The target was a polymerase nucleotidyl transferase domain-containing protein from the Terrabacteria group, and the sequence used may represent just one domain of it.

Target sequence: MTKAETETVKQLAIALPMNAIQSFCQRWQIAELSVFGSILRDDFNAESDVDFLYALKTNTRWRLSDLIDAEEELEKMLSRKVDLVGKTTIEQSHNWLRKQNILSSAKVIYEDE

The binder was a nanobody of 118 residues, starting from this sequence: EVQLVESGGGLVQPGRSLTLSCAASGFTVDDYVMGWYRQAPGKQRELVAAILIRDIEYADSVKGRFTISRDNAKNSIYLQMNSLRPEDTALYYCARGHGPWSVRPGVWGQGTQVTVSS

The predicted pose of the binder on its target:
Amino acid sequence: MTKAETETVKQLAIALPMNAIQSFCQRWQIAELSVFGSILRDDFNAESDVDFLYALKTNTRWRLSDLIDAEEELEKMLSRKVDLVGKTTIEQSHNWLRKQNILSSAKVIYEDE
Amino acid sequence: EVQLVESGGGLVQPGRSLTLSCAASGFTVDDYVMGWYRQAPGKQRELVAAILIRDIEYADSVKGRFTISRDNAKNSIYLQMNSLRPEDTALYYCARGHGPWSVRPGVWGQGTQVTVSS
């Protein structure tokens, strides 16, 4: 793991299965995966969702059904509810406050080469 | 209180059109994944159309015939259904994502019946 990846994992409220996440990102052609929300805070608990922010590799497109399937796979992997949110989708939002809060607080946990 | 209320279903002849409406309350639709799902008797509920900001997705079986739209001022989404076929007969549900920009459905309406029959 790089120093940045080690520090990101260390700062999370729970340990993530990083080998499974790496495989997931490779299979789904994700270029970058980040976490945001309560997993980065002290109020994270057993009822908390895990919020992910993804960016796809260049020239990769998902249908909405692909996003649903990818999200379900993460829920099974982590045994808890997951929200999987597109970085490009957020960047298109007119809700600047909500957009900025997520983009500025997200911590990268996976990058492809 | 978060609520979704569908309307506009009915009995129509094949080849005709219907417009479904979904009025949302307790949240604003503009940053949520909003969608239409349908369930025919004995079948699983299936996605028909979804909208998120400017991105729209349709089930292959309805492309070119159905159009989803959003009216932020009325806090509503719509499904324009053209060239209806008997296989479109189903209970149609409006759905909202679990959280902002999340695709997993978390809020459902009670549904409106569409029946396409001669």

The site on the target spanned helices, strands and loops. It offered hydrophobic surface around Leu64, Leu67 and Ile68, and more around Val85, Ile90 and Ile102. Asp49, Asp51, Glu71, Glu75 and Asp83 supplied negative charge, while Arg63, Lys81 and Arg98 supplied positive charge. All structures and binding effects described here were computed, and none was measured.

Each trial edited the incumbent, meaning the best design so far, and was judged against it.

## Trial 1: W101Q

According to the prediction, W101Q made the binder worse at holding the target. Trp101, in the binder's CDR3 loop, had rested against the target's Val85, Ile90, Ser93, Arg98 and Ile102. With glutamine there, the binder could not be placed reliably. A smaller, polar side chain was probably a poor substitute for a broad ring on this largely hydrophobic patch. The starting design remained the incumbent.

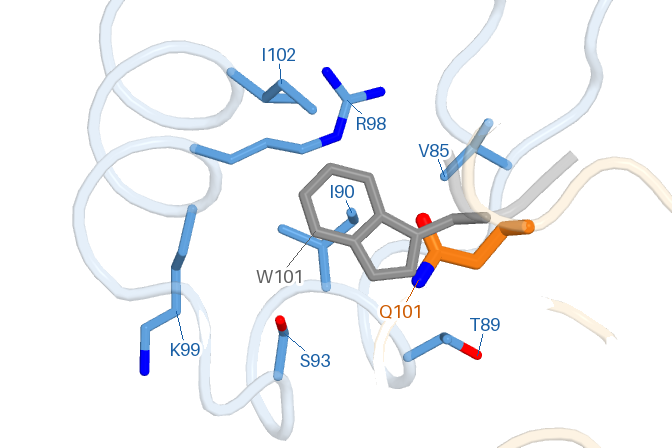
W101Q beside target Val85, Ile90, Arg98 and Ile102, with the old side chain in gray, the new one in orange and target residues in blue. The close-ups each come from a single predicted structure, whose polar contacts are dashed; the discussion ignores those that don't recur across predictions.

## Trial 2: R54N and R104K

With R54N and R104K made together, the binder was expected to bind equally well. In CDR2, Arg54 had only grazed target Gln92 and His94, and asparagine still brushed Gln92. In CDR3, Arg104 had formed salt bridges with target Asp49, Glu71, Glu75 and Asp83 and leaned on Lys81. Lysine engaged only the glutamates, which suggests that keeping a positive charge mattered more than keeping every partner. Neither edit was carried forward.

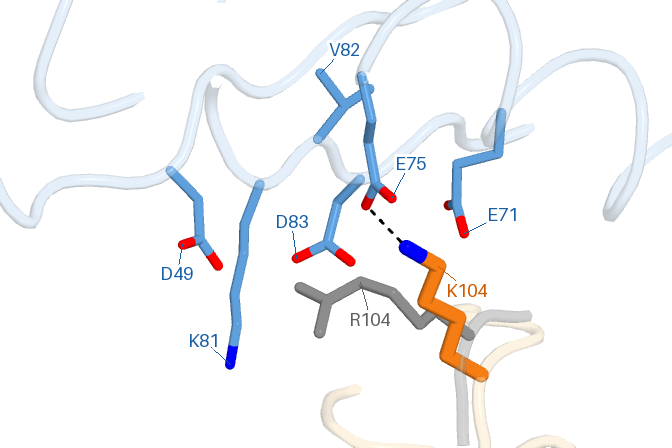
R104K with target Asp49, Glu71, Glu75, Lys81 and Asp83.

## Trial 3: D31L

D31L was predicted to be an affinity-reducing change. Asp31, in the binder's CDR1, had hydrogen-bonded to target Ser93 and Asn95 and formed a salt bridge with Arg98. The leucine variant gave no trustworthy bound structure. Leucine branches much as aspartate does, but its side chain has neither charge nor hydrogen-bonding groups, a likely reason for the loss. Asp31 stayed.

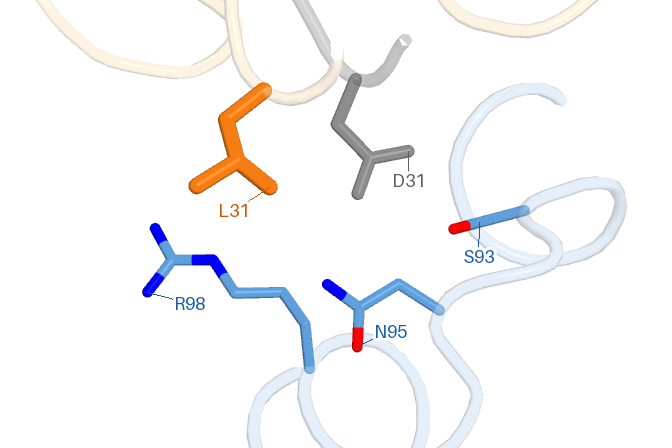
D31L with target Ser93, Asn95 and Arg98.

## Trial 4: G99R and W101F

Edited by G99R and W101F, the binder was predicted to bind more strongly. Its Gly99 had made no lasting contact, whereas arginine reached the target's Asp51 and Asp83 and formed salt bridges. Phe101 covered the same target residues as tryptophan had, though elsewhere binder Asp31 lost its hydrogen bond to target Asn95.

Adding charge pairs while preserving an aromatic contact is a plausible explanation, but the edits arrived together and neither can take sole credit. Both went into the new incumbent.

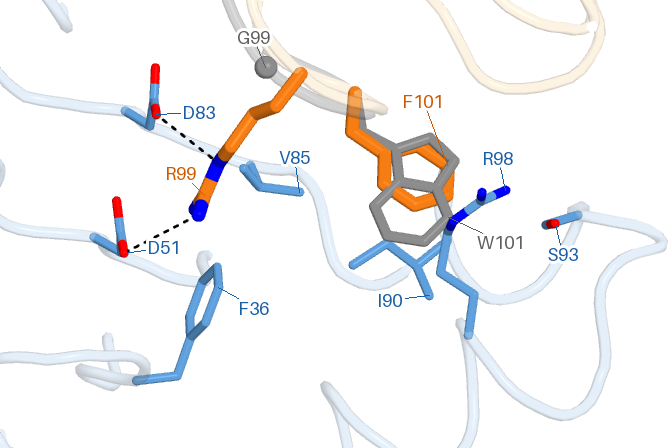
G99R and W101F with target Phe36, Asp51, Asp83, Val85 and Ile90.

## Trial 5: H98K

Modelled binding moved downward after H98K. In the incumbent, His98 of CDR3 hydrogen-bonded to target Asp83. Lysine found no stable partner, despite the acidic surroundings. Binder Arg104 also lost its contacts with target Asp49, Lys81 and the backbone of Val82, so the longer, charged side chain may have unsettled the loop. The edit was dropped.

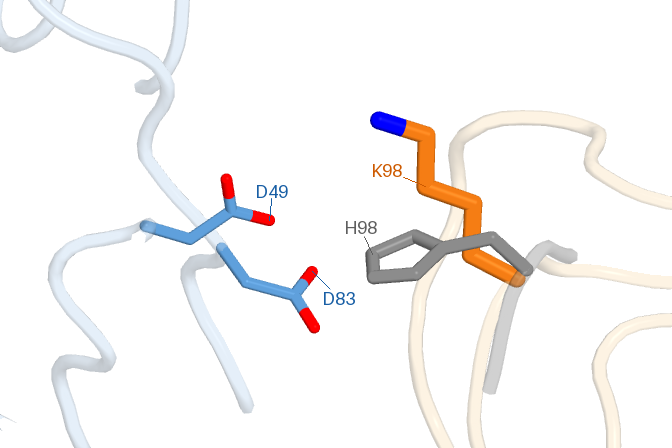
H98K with target Asp49 and Asp83.

## Trial 6: D31G

Compared with the incumbent, D31G produced looser predicted binding. The hydrogen bond to target Ser93 and salt bridge to Arg98 disappeared, leaving glycine in faint contact with Ser93. Binder Ile53 also came away from target Gln92, binder Phe101 from target Arg98, and binder Arg104 from the target's Val82 backbone. Since leucine and glycine both fared worse, the missing carboxylate seemed a likelier cause than size. The incumbent stood.

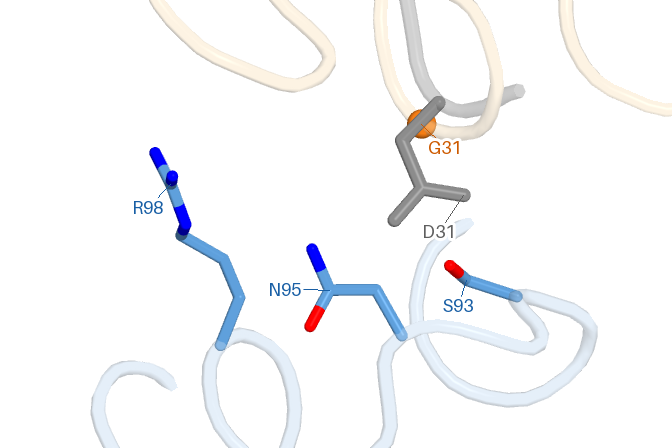
D31G with target Ser93, Asn95 and Arg98.

## Trial 7: E57D

By the prediction, E57D made the binder better at holding the target. Glu57 in CDR2 had lain against target Arg63 and Leu64, with a salt bridge to the former and hydrogen bonds to the Leu64 backbone and to Ser65. Aspartate kept all but the Ser65 bond in this structure, and the backbone of binder Tyr58 gained a hydrogen bond to target Arg63. Carrying the same charge on a shorter side chain may have drawn the binder's backbone closer. E57D joined the incumbent.

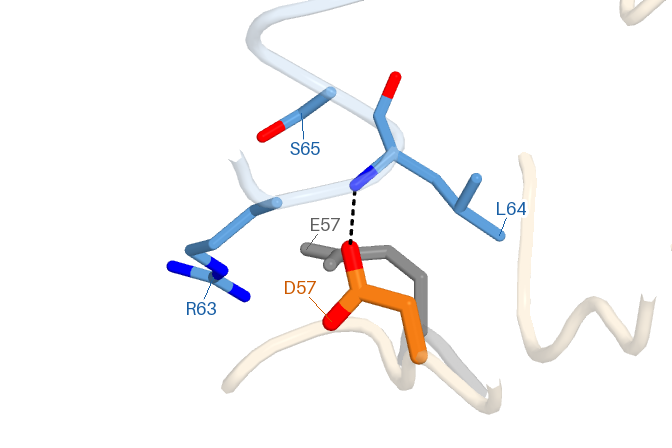
E57D with target Arg63, Leu64 and Ser65.

## Trial 8: V33F

Once V33F was made, the binder was expected to bind far better. Val33 in CDR1 had no consistent contact, and even phenylalanine only skimmed target Leu64 and Ile68, too little to explain so large a gain.

More happened in CDR2. Binder Leu52 and Asp55 settled against target Leu64, and binder Arg54 against target Gln92, while binder Ile53 left target Ser93. The larger ring may have worked indirectly, supporting the neighbouring loop in a better-fitting position. This variant became the incumbent.

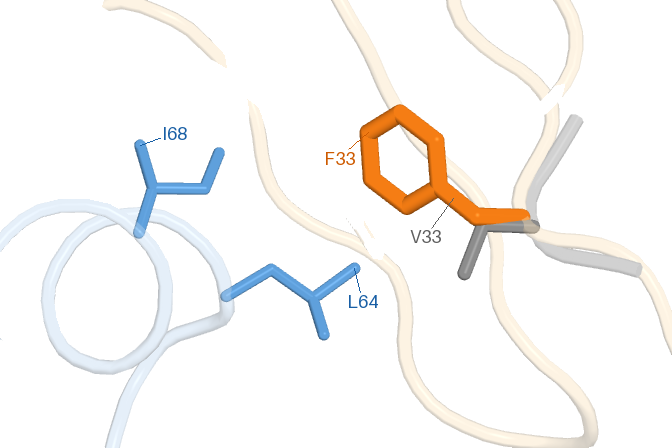
V33F with target Leu64 and Ile68.

## Trial 9: I53Q

I53Q was computed to be an affinity-neutral change. Glutamine sat against target Thr89 and Gln92 just as isoleucine had, and the backbone of binder Arg54 gained a hydrogen bond to that same Gln92. This fairly polar part of the site apparently did not require a hydrophobic partner. The incumbent kept Ile53.

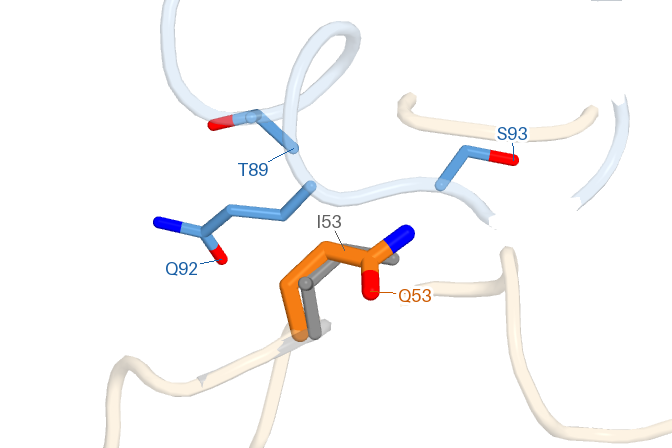
I53Q with target Thr89, Gln92 and Ser93.

## Trial 10: D31W and V103N

Carrying D31W and V103N, the binder was predicted to bind far less strongly. Its Asp31 had bonded to target Ser93 and Arg98, and its Val103 had nestled against target Leu67 and Ile68. No dependable arrangement of the new complex emerged. One edit put a bulky ring in place of a paired charge, and the other put a polar amide at a hydrophobic contact. Either could have hurt, and their shares could not be separated. Both were discarded.

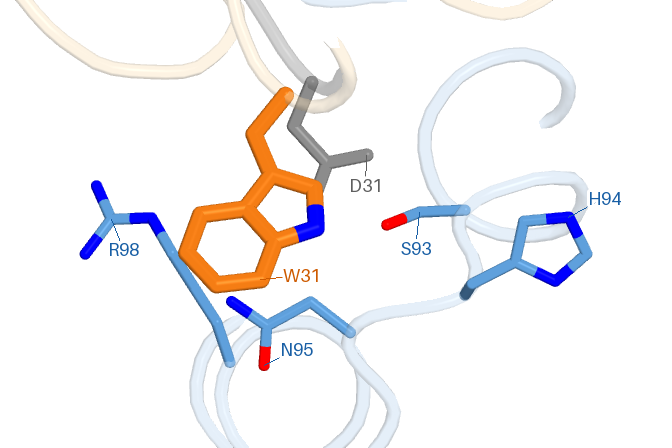
D31W with target Ser93, His94, Asn95 and Arg98.

## Trial 11: R54H and Y58S

Per the model, binding moved neither up nor down after R54H and Y58S. In CDR2, histidine took over arginine's contact with target Gln92. Binder position 58 hydrogen-bonded to target Arg63 through its backbone both before and after, which probably explains why the tyrosine ring could be spared. The incumbent was unchanged.

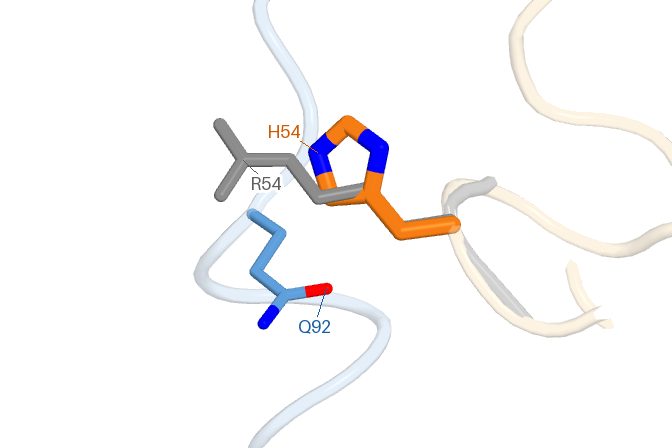
R54H with target Gln92.

## Trial 12: H98R and R99G

Together, H98R and R99G produced looser computed binding than the incumbent's. The pair effectively shifted an arginine one place along CDR3. Where binder His98 had hydrogen-bonded to target Asp83, the new arginine formed salt bridges with target Glu75 and Asp83 and bonded to the Val82 backbone, but also sat close to the positive Lys81.

Glycine at binder position 99 gave up the contacts with target Phe36, Asp51 and Asp83, and binder Arg104 lost touch with target Asp49 and Lys81. The new interactions seemingly did not repay those losses, though neither edit was tested alone. Neither was kept.

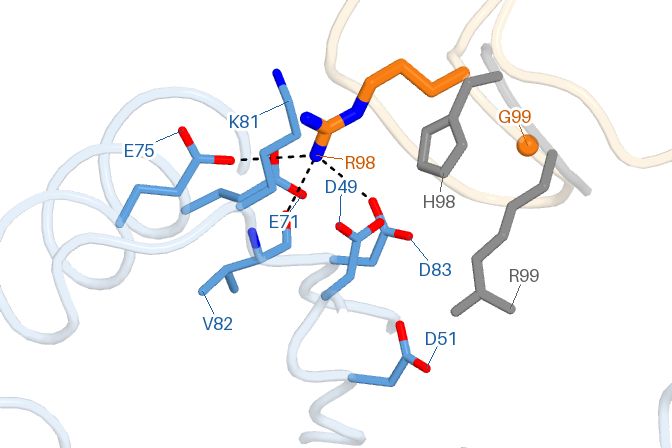
H98R and R99G with target Asp49, Asp51, Glu75, Lys81 and Asp83.

## Trial 13: I53M

According to the prediction, I53M left the binder no better or worse at holding the target. Methionine kept the contact with target Gln92 and traded Thr89 for Ser93, while the backbone of binder Arg54 gained a hydrogen bond to target Gln92. As with glutamine, the position appeared tolerant of a different shape. Ile53 stayed in place.

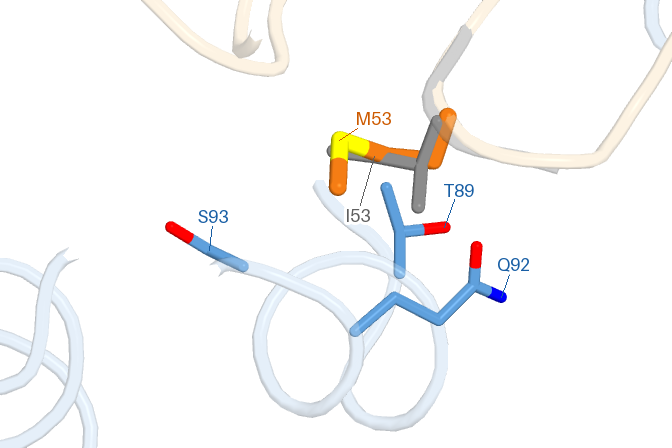
I53M with target Thr89, Gln92 and Ser93.

## Trial 14: Y32I

With Y32I, the binder was expected to bind the target worse. Neither tyrosine nor isoleucine at this CDR1 position touched the target consistently, so the contacts did not explain the result. Tyrosine may have helped shape the loop between the binder's Asp31 and Phe33, but that is conjecture. The edit was set aside.

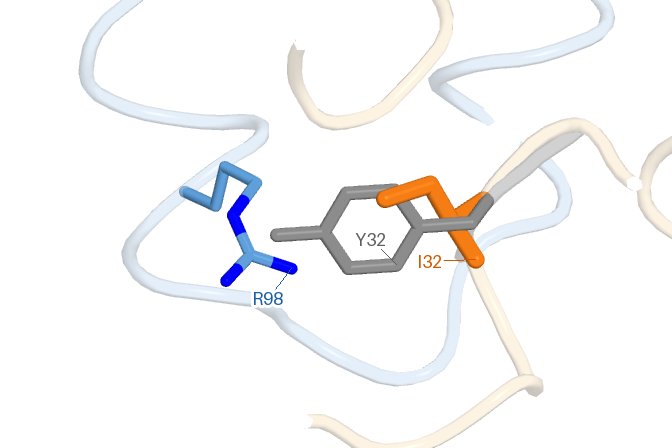
Y32I with target Arg98.

## Trial 15: I51L

In the modelled complex, I51L was an affinity-neutral change. Both side chains at this CDR2 position made only glancing contact with target Leu64, and their similar size and hydrophobicity probably made them interchangeable. Binder Arg54 lost its contact with target Gln92 at no evident cost. The incumbent kept Ile51.

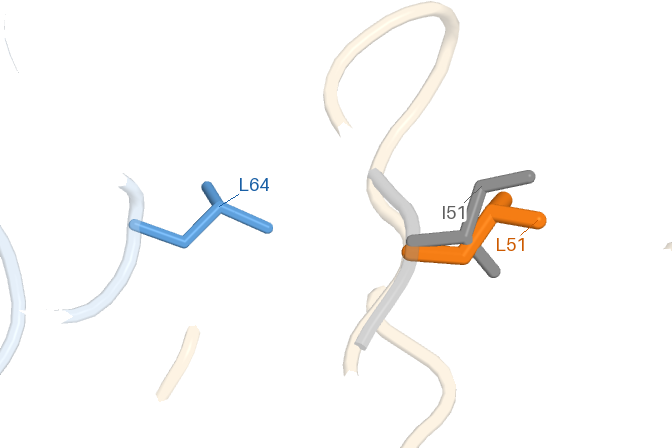
I51L with target Leu64.

## Trial 16: R54H

On its own, R54H produced predicted binding equivalent to the incumbent's. Histidine lay against target Gln92 as arginine had, suggesting that this contact needed neither arginine's length nor its full charge. That agreed with the earlier paired edits at this position, and the edit was not adopted.

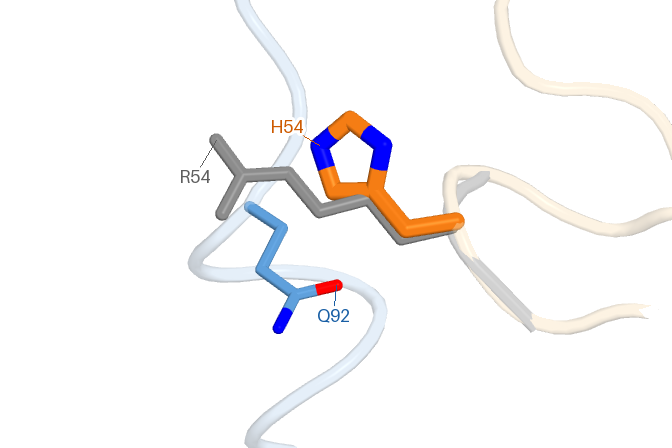
R54H beside the target's Gln92.

## The best design

The best design was the one from trial 8, carrying V33F, E57D, G99R and W101F. It was predicted to bind far better than the start, and its interface was modelled with confidence.

Final sequence: EVQLVESGGGLVQPGRSLTLSCAASGFTVDDYFMGWYRQAPGKQRELVAAILIRDIDYADSVKGRFTISRDNAKNSIYLQMNSLRPEDTALYYCARGHRPFSVRPGVWGQGTQVTVSS

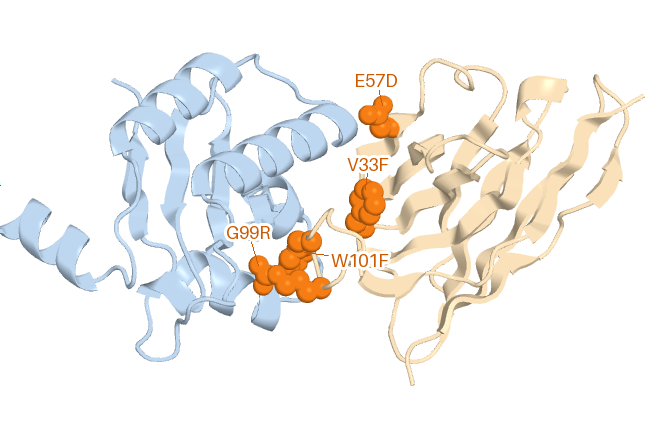
The whole final complex, with the target in pale blue, the binder in pale orange and side chains that differ from the start as orange spheres.

## What this target wants

The predictions favored a CDR3 that combined charge with hydrophobic packing. Binder Arg99 and Arg104 paired with the target's acidic residues, while binder His98 and Ser102 hydrogen-bonded to target Asp83. Lysine appeared acceptable at binder position 104. An aromatic ring at binder position 101 covered target Val85, Ile90 and Ile102, and binder Val103 met target Leu67 and Ile68.

Outside CDR3, they favored aspartate at binder positions 31 and 57, facing target Arg98 and Arg63 respectively. They also favored phenylalanine at binder position 33 and tyrosine at 32, despite little direct contact. Binder positions 51, 53, 54 and 58 tolerated the replacements tried.

The changes to avoid in the binder, on these predictions, were removing the acid at 31, replacing the ring at 32 with isoleucine or at 101 with glutamine, and putting lysine at 98. Shifting the arginine from 99 to 98 was disfavored too, and a polar residue at 103 remained suspect, though it was tried only alongside another edit.